What the predictions favored in a minibinder against a Desulfovibrionales response regulator receiver protein

The binder covered a surface of this receiver protein made of one edge of its β-sheet and the helices on either side, a mix of exposed backbone, hydrophobic side chains and charged residues.

Target sequence: MLVVDDEQDFVETLVKRMERRGFKVTGVGSGQEALLLLGKEHFDVIILDVMMPGMDGIETLREIKLAWPKIQVILLSGHGGEEMGIRGMAYGAYAYLLKPVALKTIVETAYTAFEEAGVR

Starting 81-residue minibinder: MSKRIIIAFYDKNGRLLMMKAVPDREPTESEKKEVEEVKEELKSNPEFREFMKTTKIKSYNGDNKIFKLLAAYAYYKMLKR

Predicted starting complex, target first:
């Protein structure tokens, strides 16, 4: 699994939680880093912060789904509203979670997305 | 990727909590059986009934009552755990 968020402490905490669930998890701080890794490594699920500096998370989602349509993308947003969520879902996001959201909700959503990818 | 219905969940104050995609197709026999189990849970579980009363649920790009209820129960269980 890949976690994409510029808040390093959040990434480290989420990665540790997901590793306890038995996932191999990589954390990166930008959409650009995420896209470079996707060219080199396989991921089933991506947790993607919408509001990162430098690159629009919705456009990052669009690029991911165009190139790797089977990857399940879960969007996280601290400031997005209904309209941003609808845009993300239209580009093929698995789910859109609005912060503040419990870490367990993120982990369970990612686990469910992973299971659905594996069943298909 | 086919047409997708979007289910949005809001708290009692109208604040958006989550969105999730559900299929825009006929449910399978397994999914129909699952929804009957969820309906029984709704009858027997006061906490789930309270969740359904206090959570506003909207559909975009269509509506499917079976997948909507399945998504609602899945989200309820996720919050409960």
């Amino acid at each position: 699994m890949l976690v994409v968020d510029d808040e390093q402490d959040f990434v480290e905490t989420l990665v540790k939680r997901m590793e306890r669930r038995g996932f191999k998890v990589t954390g990166v701080g930008s959409g650009q880093e995420a896209l470079l890794l996707l060219g080199k490594e396989h991921f089933d699920v991506i947790i993607l912060d919408v509001m990162m500096p430098g690159m629009d998370g919705i456009e990052t989602l669009r690029e991911i789904k165009l190139a790797w349509p089977k990857i399940q993308v879960i969007l996280l947003s601290g400031h997005g509203g209904e309209e941003m969520g609808i845009r993300g879902m239209a580009y093929g996001a698995y789910a859109y979670l609005l912060k503040p959201v419990a870490l367990k909700t993120i982990v369970e959503t990612a686990y469910t997305a992973f299971e659905e990818a594996g069943v298909r | 990727m086919s047409k997708r219905i979007i289910i949005a969940f809001y708290d009692k104050n109208g604040r958006l909590l989550m969105m999730k995609a559900v299929p825009d197709r006929e449910p399978t026999e397994s999914e129909k059986k699952e929804v009957e189990e969820v309906k029984e849970e709704l009858k027997s579980n006061p906490e789930f009934r309270e969740f359904m009363k206090t959570t506003k649920i909207k559909s975009y790009n269509g509506d499917n009552k079976i997948f909507k209820l399945l998504a609602a129960y899945a989200y309820y269980k996720m919050l409960k755990r």

The binder's second strand paired with target Tyr96 and Leu98. Its neighboring side chains faced the target helix carrying Glu82, Ile86 and Met89, while the end of its third helix reached target Lys104 and Glu108. All structures here were modeled, so every effect on binding is a prediction rather than a measurement. Each round made substitutions in the best design so far and was judged against it.

Round 1. The substitutions were p.Ile6Tyr and p.Met19His, both in binder strands. Ile6 had touched target Met89, while Met19 had lain against target Glu82, Gly85, Ile86, Met89 and Tyr96. The pair was predicted to weaken binding and was dropped. Tyr6 still reached Met89, but His19 lost Ile86. A polar ring may suit this largely hydrophobic patch less well than a flexible methionine.

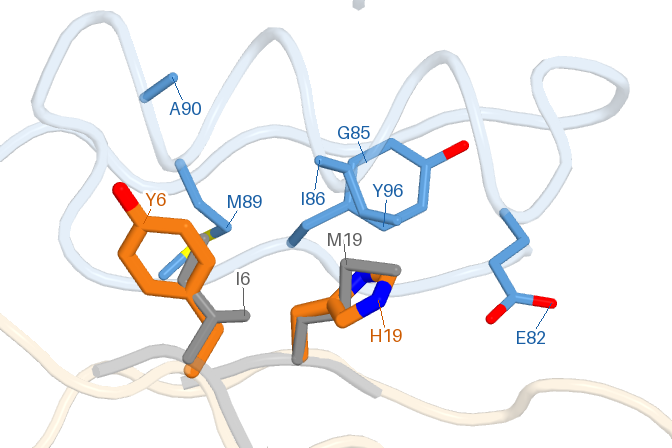
Binder p.Met19His and p.Ile6Tyr near target Glu82, Ile86, Met89 and Tyr96, with old side chains gray, new ones orange and target residues blue. The close-ups each come from a single predicted structure, whose polar contacts are dashed; the discussion ignores those that don't recur across predictions.

Round 2. Next came p.Leu17Ile and p.Phe67Leu. Leu17 had made a backbone hydrogen bond with target Leu98, and Phe67, in the third helix, had no lasting target contact. The changes were predicted to be neutral and were not kept. Ile17 preserved the bond, which needs no particular side chain, and Leu67 stayed off the target.

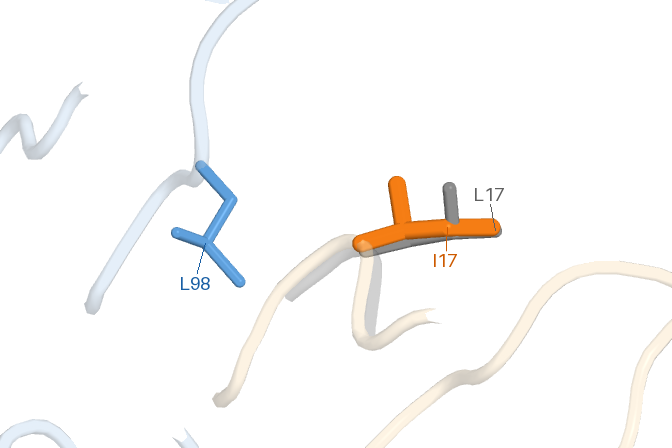
Binder p.Leu17Ile beside target Leu98.

Round 3. This round combined p.Leu17Ile, p.Met19Ile and p.Lys58Asp. Besides the strand contacts of Leu17 and Met19, it involved a salt bridge from Lys58 to target Glu82. The calculation disfavored the combination. Ile19 lost target Glu82 and Ile86, and Asp58 made no persistent contact. Either the shorter reach at 19 or the charge reversal near a glutamate could have been responsible.

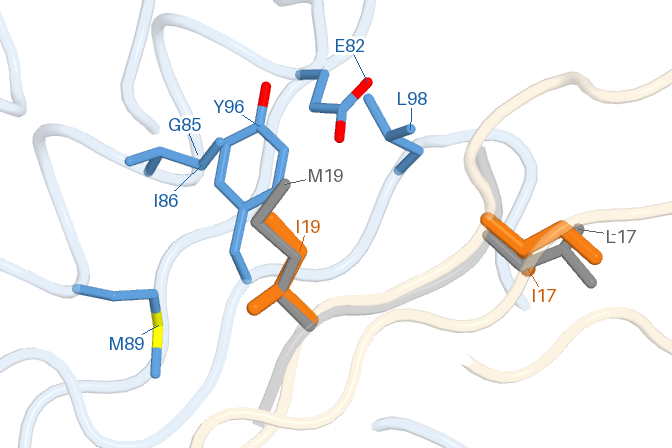
Binder p.Met19Ile and p.Leu17Ile with target Glu82, Ile86, Met89, Tyr96 and Leu98.

Round 4. Here p.Arg4Lys accompanied p.Leu17Phe. Arg4, in the first strand, had hydrogen-bonded to the backbone of target Met89 and Ala93 and touched Gly92, while Leu17 had paired with Leu98. Predicted binding was about the same, and neither change was retained. Phe17 maintained the pairing, but Lys4 lost the arginine's contacts, suggesting that they were dispensable in this setting.

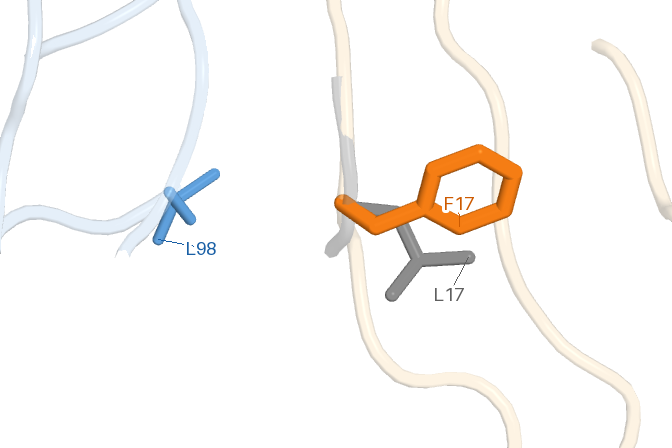
Binder p.Leu17Phe beside target Leu98.

Round 5. The changes were p.Tyr10His and p.Met78Asn. Tyr10, in the first strand, had hydrogen-bonded to target Glu82, and Met78, in the third helix, had rested on target Glu108. The calculation showed no clear preference, so the starting design stayed. Both replacements reproduced those contacts, probably explaining the similar result.

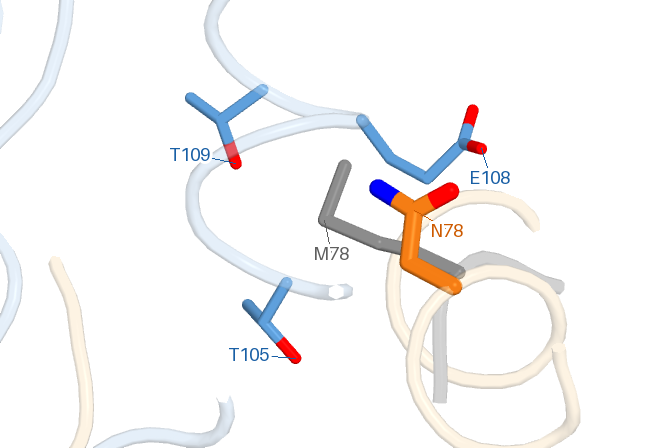
Binder p.Met78Asn near target Thr105, Glu108 and Thr109.

Round 6. Two substitutions fell in the second strand, p.Leu17Glu and p.Ala21Phe. Leu17 had bonded to target Leu98, and Ala21 had only grazed target Met89, Ala93 and Tyr94. This variant was predicted to bind more weakly. Glu17 kept the backbone bond and Phe21 met Met89, but binder Arg4 lost its contacts. Since a similar loss was tolerated in round 4, crowding by the ring or the new charge may also have mattered.

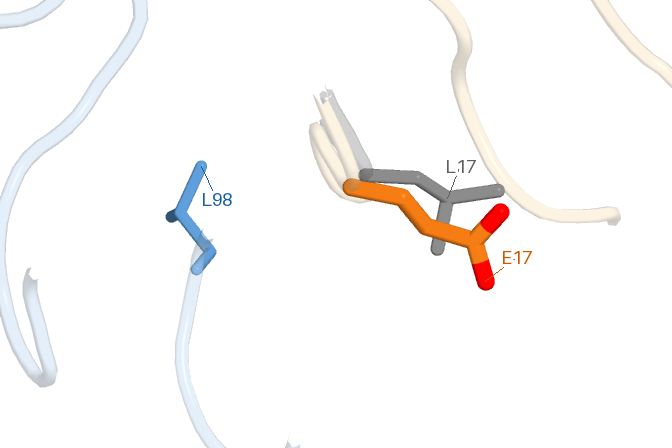
Binder p.Leu17Glu beside target Leu98.

Round 7. In the third helix, p.Ala74Gln was paired with p.Met78Ser. Ala74 had no regular target contact, and Met78 had touched target Glu108. The pair was predicted to strengthen binding and became the best design so far. Gln74 brushed target Thr112, while Ser78 touched Thr105 and Glu108 and hydrogen-bonded to Thr105 through its backbone. The backbones of binder Lys77 and Lys80 gained bonds to target Lys104. A small residue at 78 may have let the helix end settle closer, although Gln74 could have contributed.

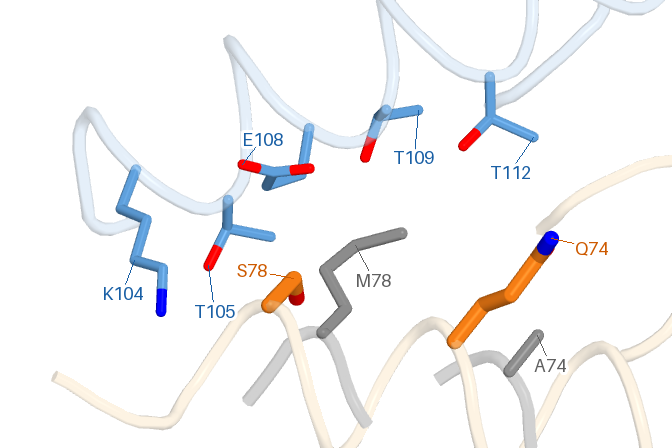
Binder p.Met78Ser and p.Ala74Gln facing target Lys104, Thr105, Glu108 and Thr112.

Round 8. The substitutions were p.Ser2Pro, p.Lys20Arg and p.Lys80Gln. Ser2 had no stable target contact. Lys20, in the second strand, had hydrogen-bonded to target Tyr94, touched Tyr94 and Ala95, and formed a salt bridge with Glu116. The backbone of Lys80, in the tail, had bonded to target Lys104. The set was predicted to be beneficial and was carried forward. Pro2 stayed off the target, and Arg20 and Gln80 kept the polar interactions, so the contacts did not explain the gain. Removing a positive charge near Lys104 was one possible reason.

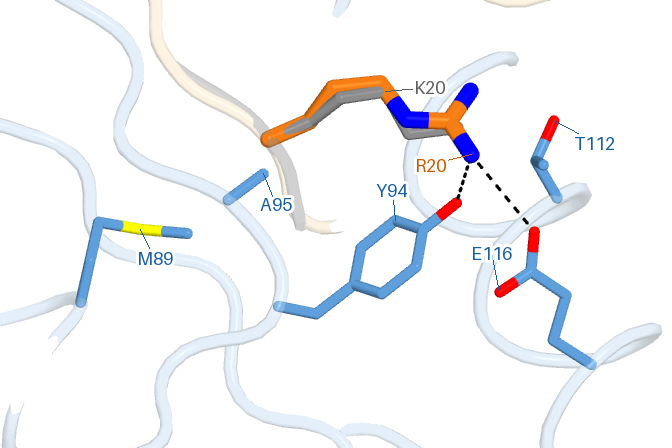
Binder p.Lys20Arg near target Tyr94, Ala95 and Glu116.

Round 9. Next were p.Ser30Lys and p.Tyr60Leu. Ser30, in the first helix, had no consistent target contact, while Tyr60, in a loop, had hydrogen-bonded to target Glu82. The result was predicted to bind more tightly and became the best design so far. Lys30 stayed off the target, and Leu60 gave up the hydrogen bond and only brushed Ile86. Binder Arg20 shifted its packing from target Ala95 to Tyr94. None of this clearly accounted for the improvement.

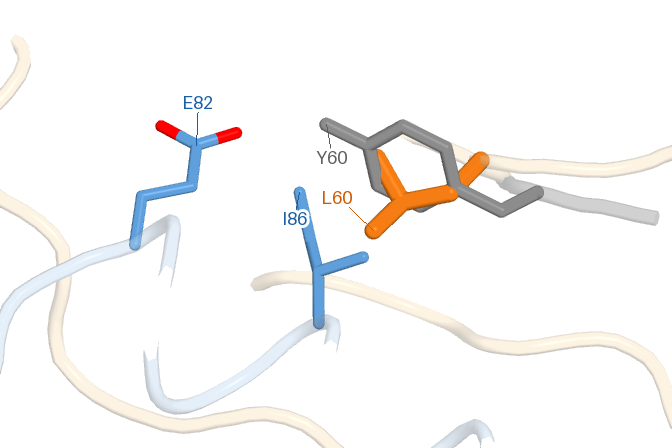
Binder p.Tyr60Leu near target Glu82 and Ile86.

Round 10. This round joined p.Leu17Ile with p.Leu79Phe. Leu17 had paired with target Leu98, and Leu79, in the third helix, had lightly touched target Thr105. The combination was predicted to be deleterious. Both contacts survived, but binder Lys77 and Ser78 lost their backbone bonds to target Lys104 and Thr105. As Ile17 had been tolerated in round 2, the bulkier Phe79 probably disturbed the helix end.

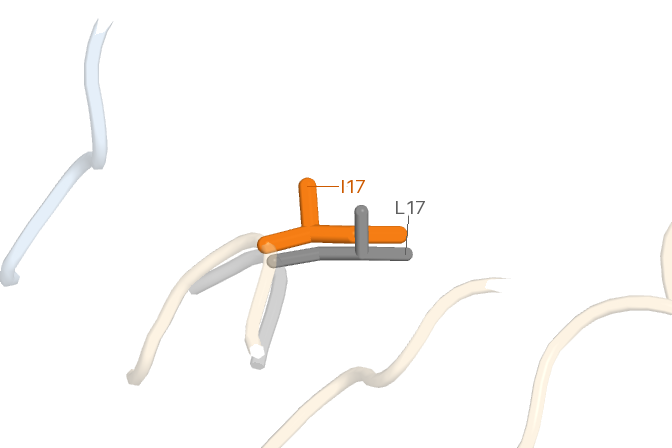
Binder p.Leu17Ile, with no target residue close enough to be drawn.

Round 11. The changes were p.Arg4Asn, p.Arg20Lys and p.Leu60Ile. Arg4 had bonded to the target backbone at Met89 and Ala93, Arg20 had engaged Tyr94 and Glu116, and Leu60 had brushed Ile86. Binding was predicted to weaken. Lys20 kept the same partners, but Asn4 lost contact, Ile60 grazed target Glu82 instead, and binder Met19 slipped off target Ile86. Those losses may have added up.

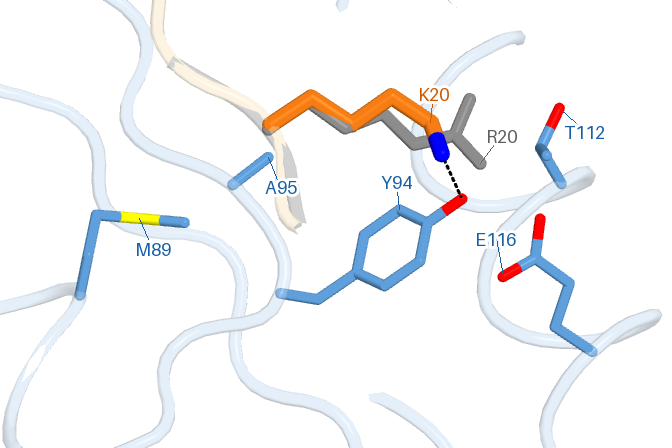
Binder p.Arg20Lys near target Tyr94, Ala95 and Glu116.

Round 12. Two aromatics were introduced, p.Arg4Tyr and p.Met19Phe. Arg4 had bonded to the target backbone, and Met19 had filled the patch around target Ile86, Met89 and Tyr96. The calculation disfavored this pair. Tyr4 made no lasting contact, while Phe19 retained all of methionine's partners. The cost could have come from losing the arginine or from a poorer fit of the rigid ring.

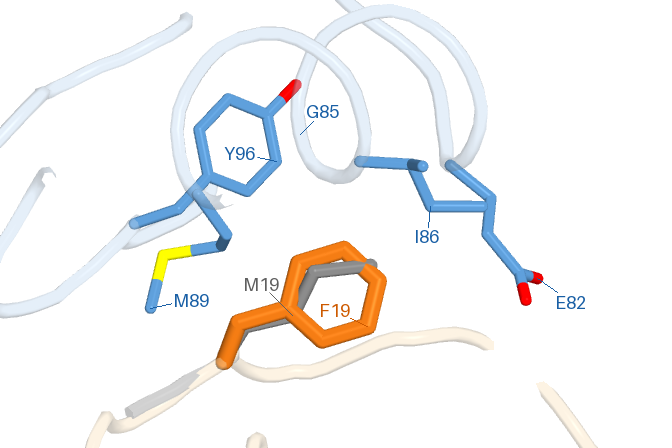
Binder p.Met19Phe against target Glu82, Gly85, Ile86, Met89 and Tyr96.

Round 13. The third helix received p.Gln74Arg and p.Ser78Asn. Gln74 had grazed target Thr112, and Ser78 had engaged Thr105 and Glu108. This design was predicted to bind much more weakly. Arg74 pressed on Thr112, but Asn78 lost Thr105, and binder Lys77 lost its bond to target Lys104. Asparagine had been comparable to methionine in round 5, so it may have undone the close fit that serine allowed, perhaps compounded by the larger Arg74.

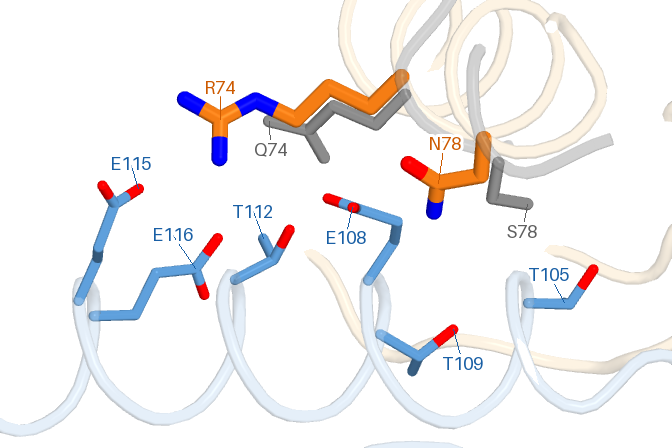
Binder p.Ser78Asn and p.Gln74Arg facing target Thr105, Glu108 and Thr112.

Round 14. This round combined p.Arg4Leu, p.Leu16Tyr and p.Met19Leu. Arg4 and Met19 had flanked target Met89, and Leu16, in a loop, had touched target Glu82, Tyr96 and Leu98. The trio was predicted to be strongly deleterious. Leu4 lost contact, Leu19 no longer reached Glu82, and Tyr16 kept the same neighbors. Crowding by the tyrosine was possible, but the contacts alone did not explain so large a drop.

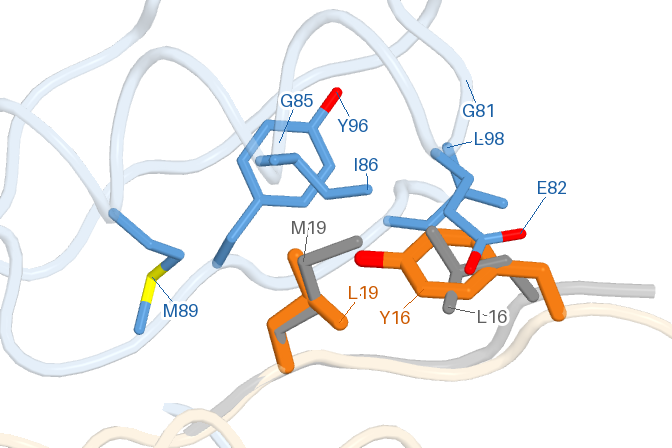
Binder p.Met19Leu and p.Leu16Tyr near target Glu82, Ile86, Met89, Tyr96 and Leu98.

Round 15. Here p.Arg4Trp came with p.Gln80Tyr. Arg4 had bonded to target Met89 and Ala93, and the Gln80 backbone to Lys104. The substitutions were predicted to weaken binding. Trp4 lay against target Arg120 instead, and Tyr80 only skimmed Lys104. That packing apparently did not repay the hydrogen bonds lost at both sites.

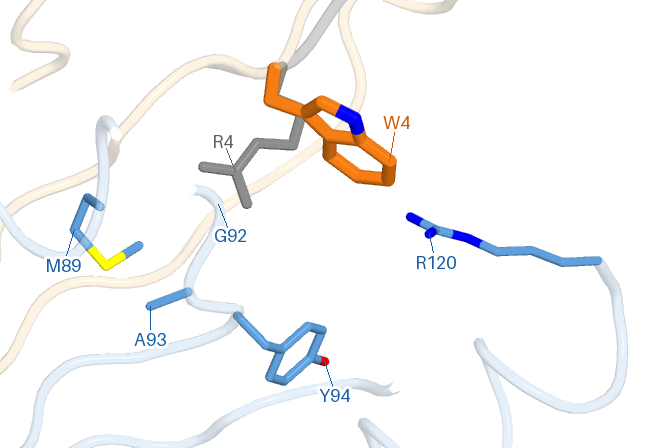
Binder p.Arg4Trp near target Met89, Gly92, Ala93 and Arg120.

Round 16. The substitutions were p.Arg4Met and p.Met19Ile, again replacing the backbone-bonding arginine and the methionine over target Ile86 and Met89. Weaker binding was predicted. Met4 had no steady contact, and Ile19 lost target Glu82 and Ile86, as in round 3. The short, branched side chain probably could not span the patch.

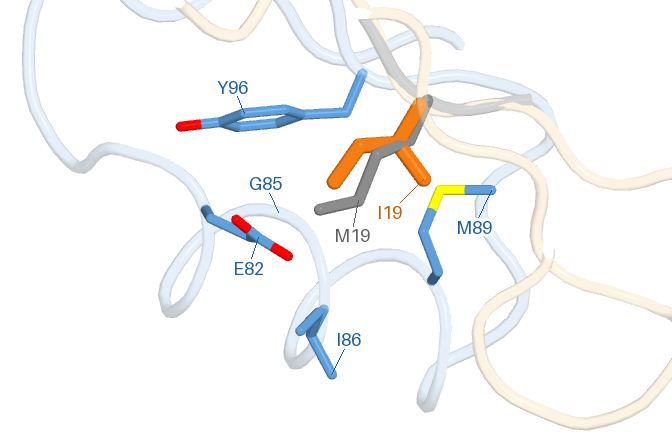
Binder p.Met19Ile against target Glu82, Ile86, Met89 and Tyr96.

Round 17. Three reversions were combined, p.Arg20Lys, p.Ser78Met and p.Gln80Lys. Arg20 had engaged target Tyr94 and Glu116, while the backbones of Ser78 and Gln80 had bonded to Thr105 and Lys104. The calculation disfavored the set. Both lysines preserved their predecessors' contacts. Met78 added target Thr109 but lost the bond to Thr105, and binder Lys77 lost its bond to Lys104, again suggesting that bulk at 78 held the helix end away.

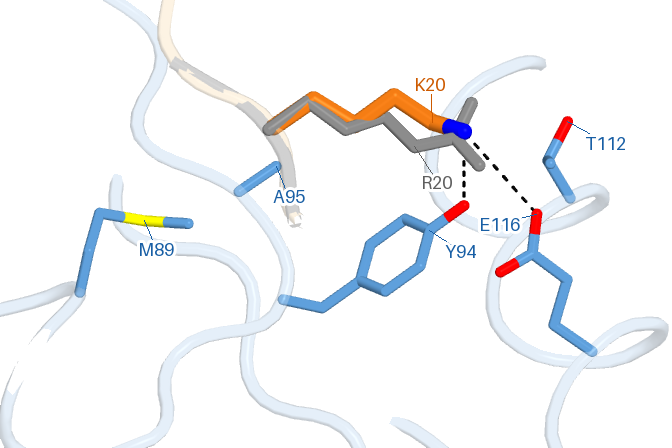
Binder p.Arg20Lys near target Tyr94, Ala95 and Glu116.

The best design overall came from round 9 and carried p.Ser2Pro, p.Lys20Arg, p.Ser30Lys, p.Tyr60Leu, p.Ala74Gln, p.Met78Ser and p.Lys80Gln. It was predicted to bind much more tightly than the start, with a confidently modeled interface.

Final sequence: MPKRIIIAFYDKNGRLLMMRAVPDREPTEKEKKEVEEVKEELKSNPEFREFMKTTKIKSLNGDNKIFKLLAAYQYYKSLQR

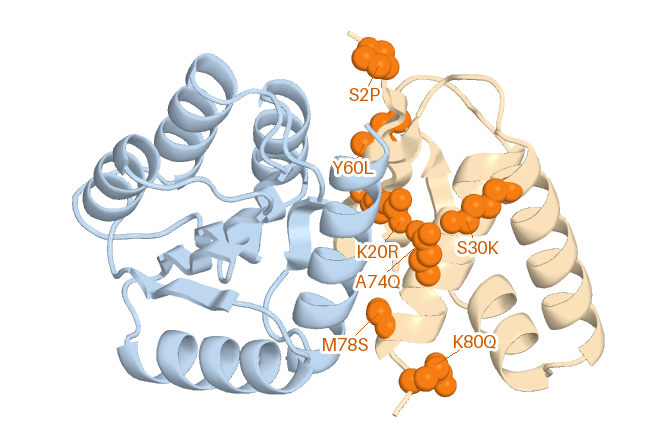
The final complex, with the target pale blue, the binder pale orange and side chains that differ from the start as orange spheres.

No substitution was tested alone, so individual preferences remained inferences. The predictions favored a binder strand paired through residues 17, 19 and 21 with target Leu98, Tyr96 and Tyr94. Position 17 tolerated several hydrophobic side chains, whereas 19 appeared to need long, flexible methionine: every design with histidine, isoleucine, leucine or phenylalanine there was disfavored. Binder Ile6, Leu16 and Met18 supplied the surrounding hydrophobic packing.

Around that core, the predictions favored a hydrogen-bonding residue at 10 for target Glu82, arginine at 20 for target Tyr94 and Glu116, and arginine at 4 for the target backbone, where only lysine appeared in a design with no predicted loss. At the helix end they favored small Ser78, alongside Gln74 and Gln80, with the binder backbone bonding to target Lys104 and Thr105. The changes to avoid, on these predictions, were larger residues at 78 or 79 and, less certainly, aromatics at 16, 21 or 80 and an acid at 58.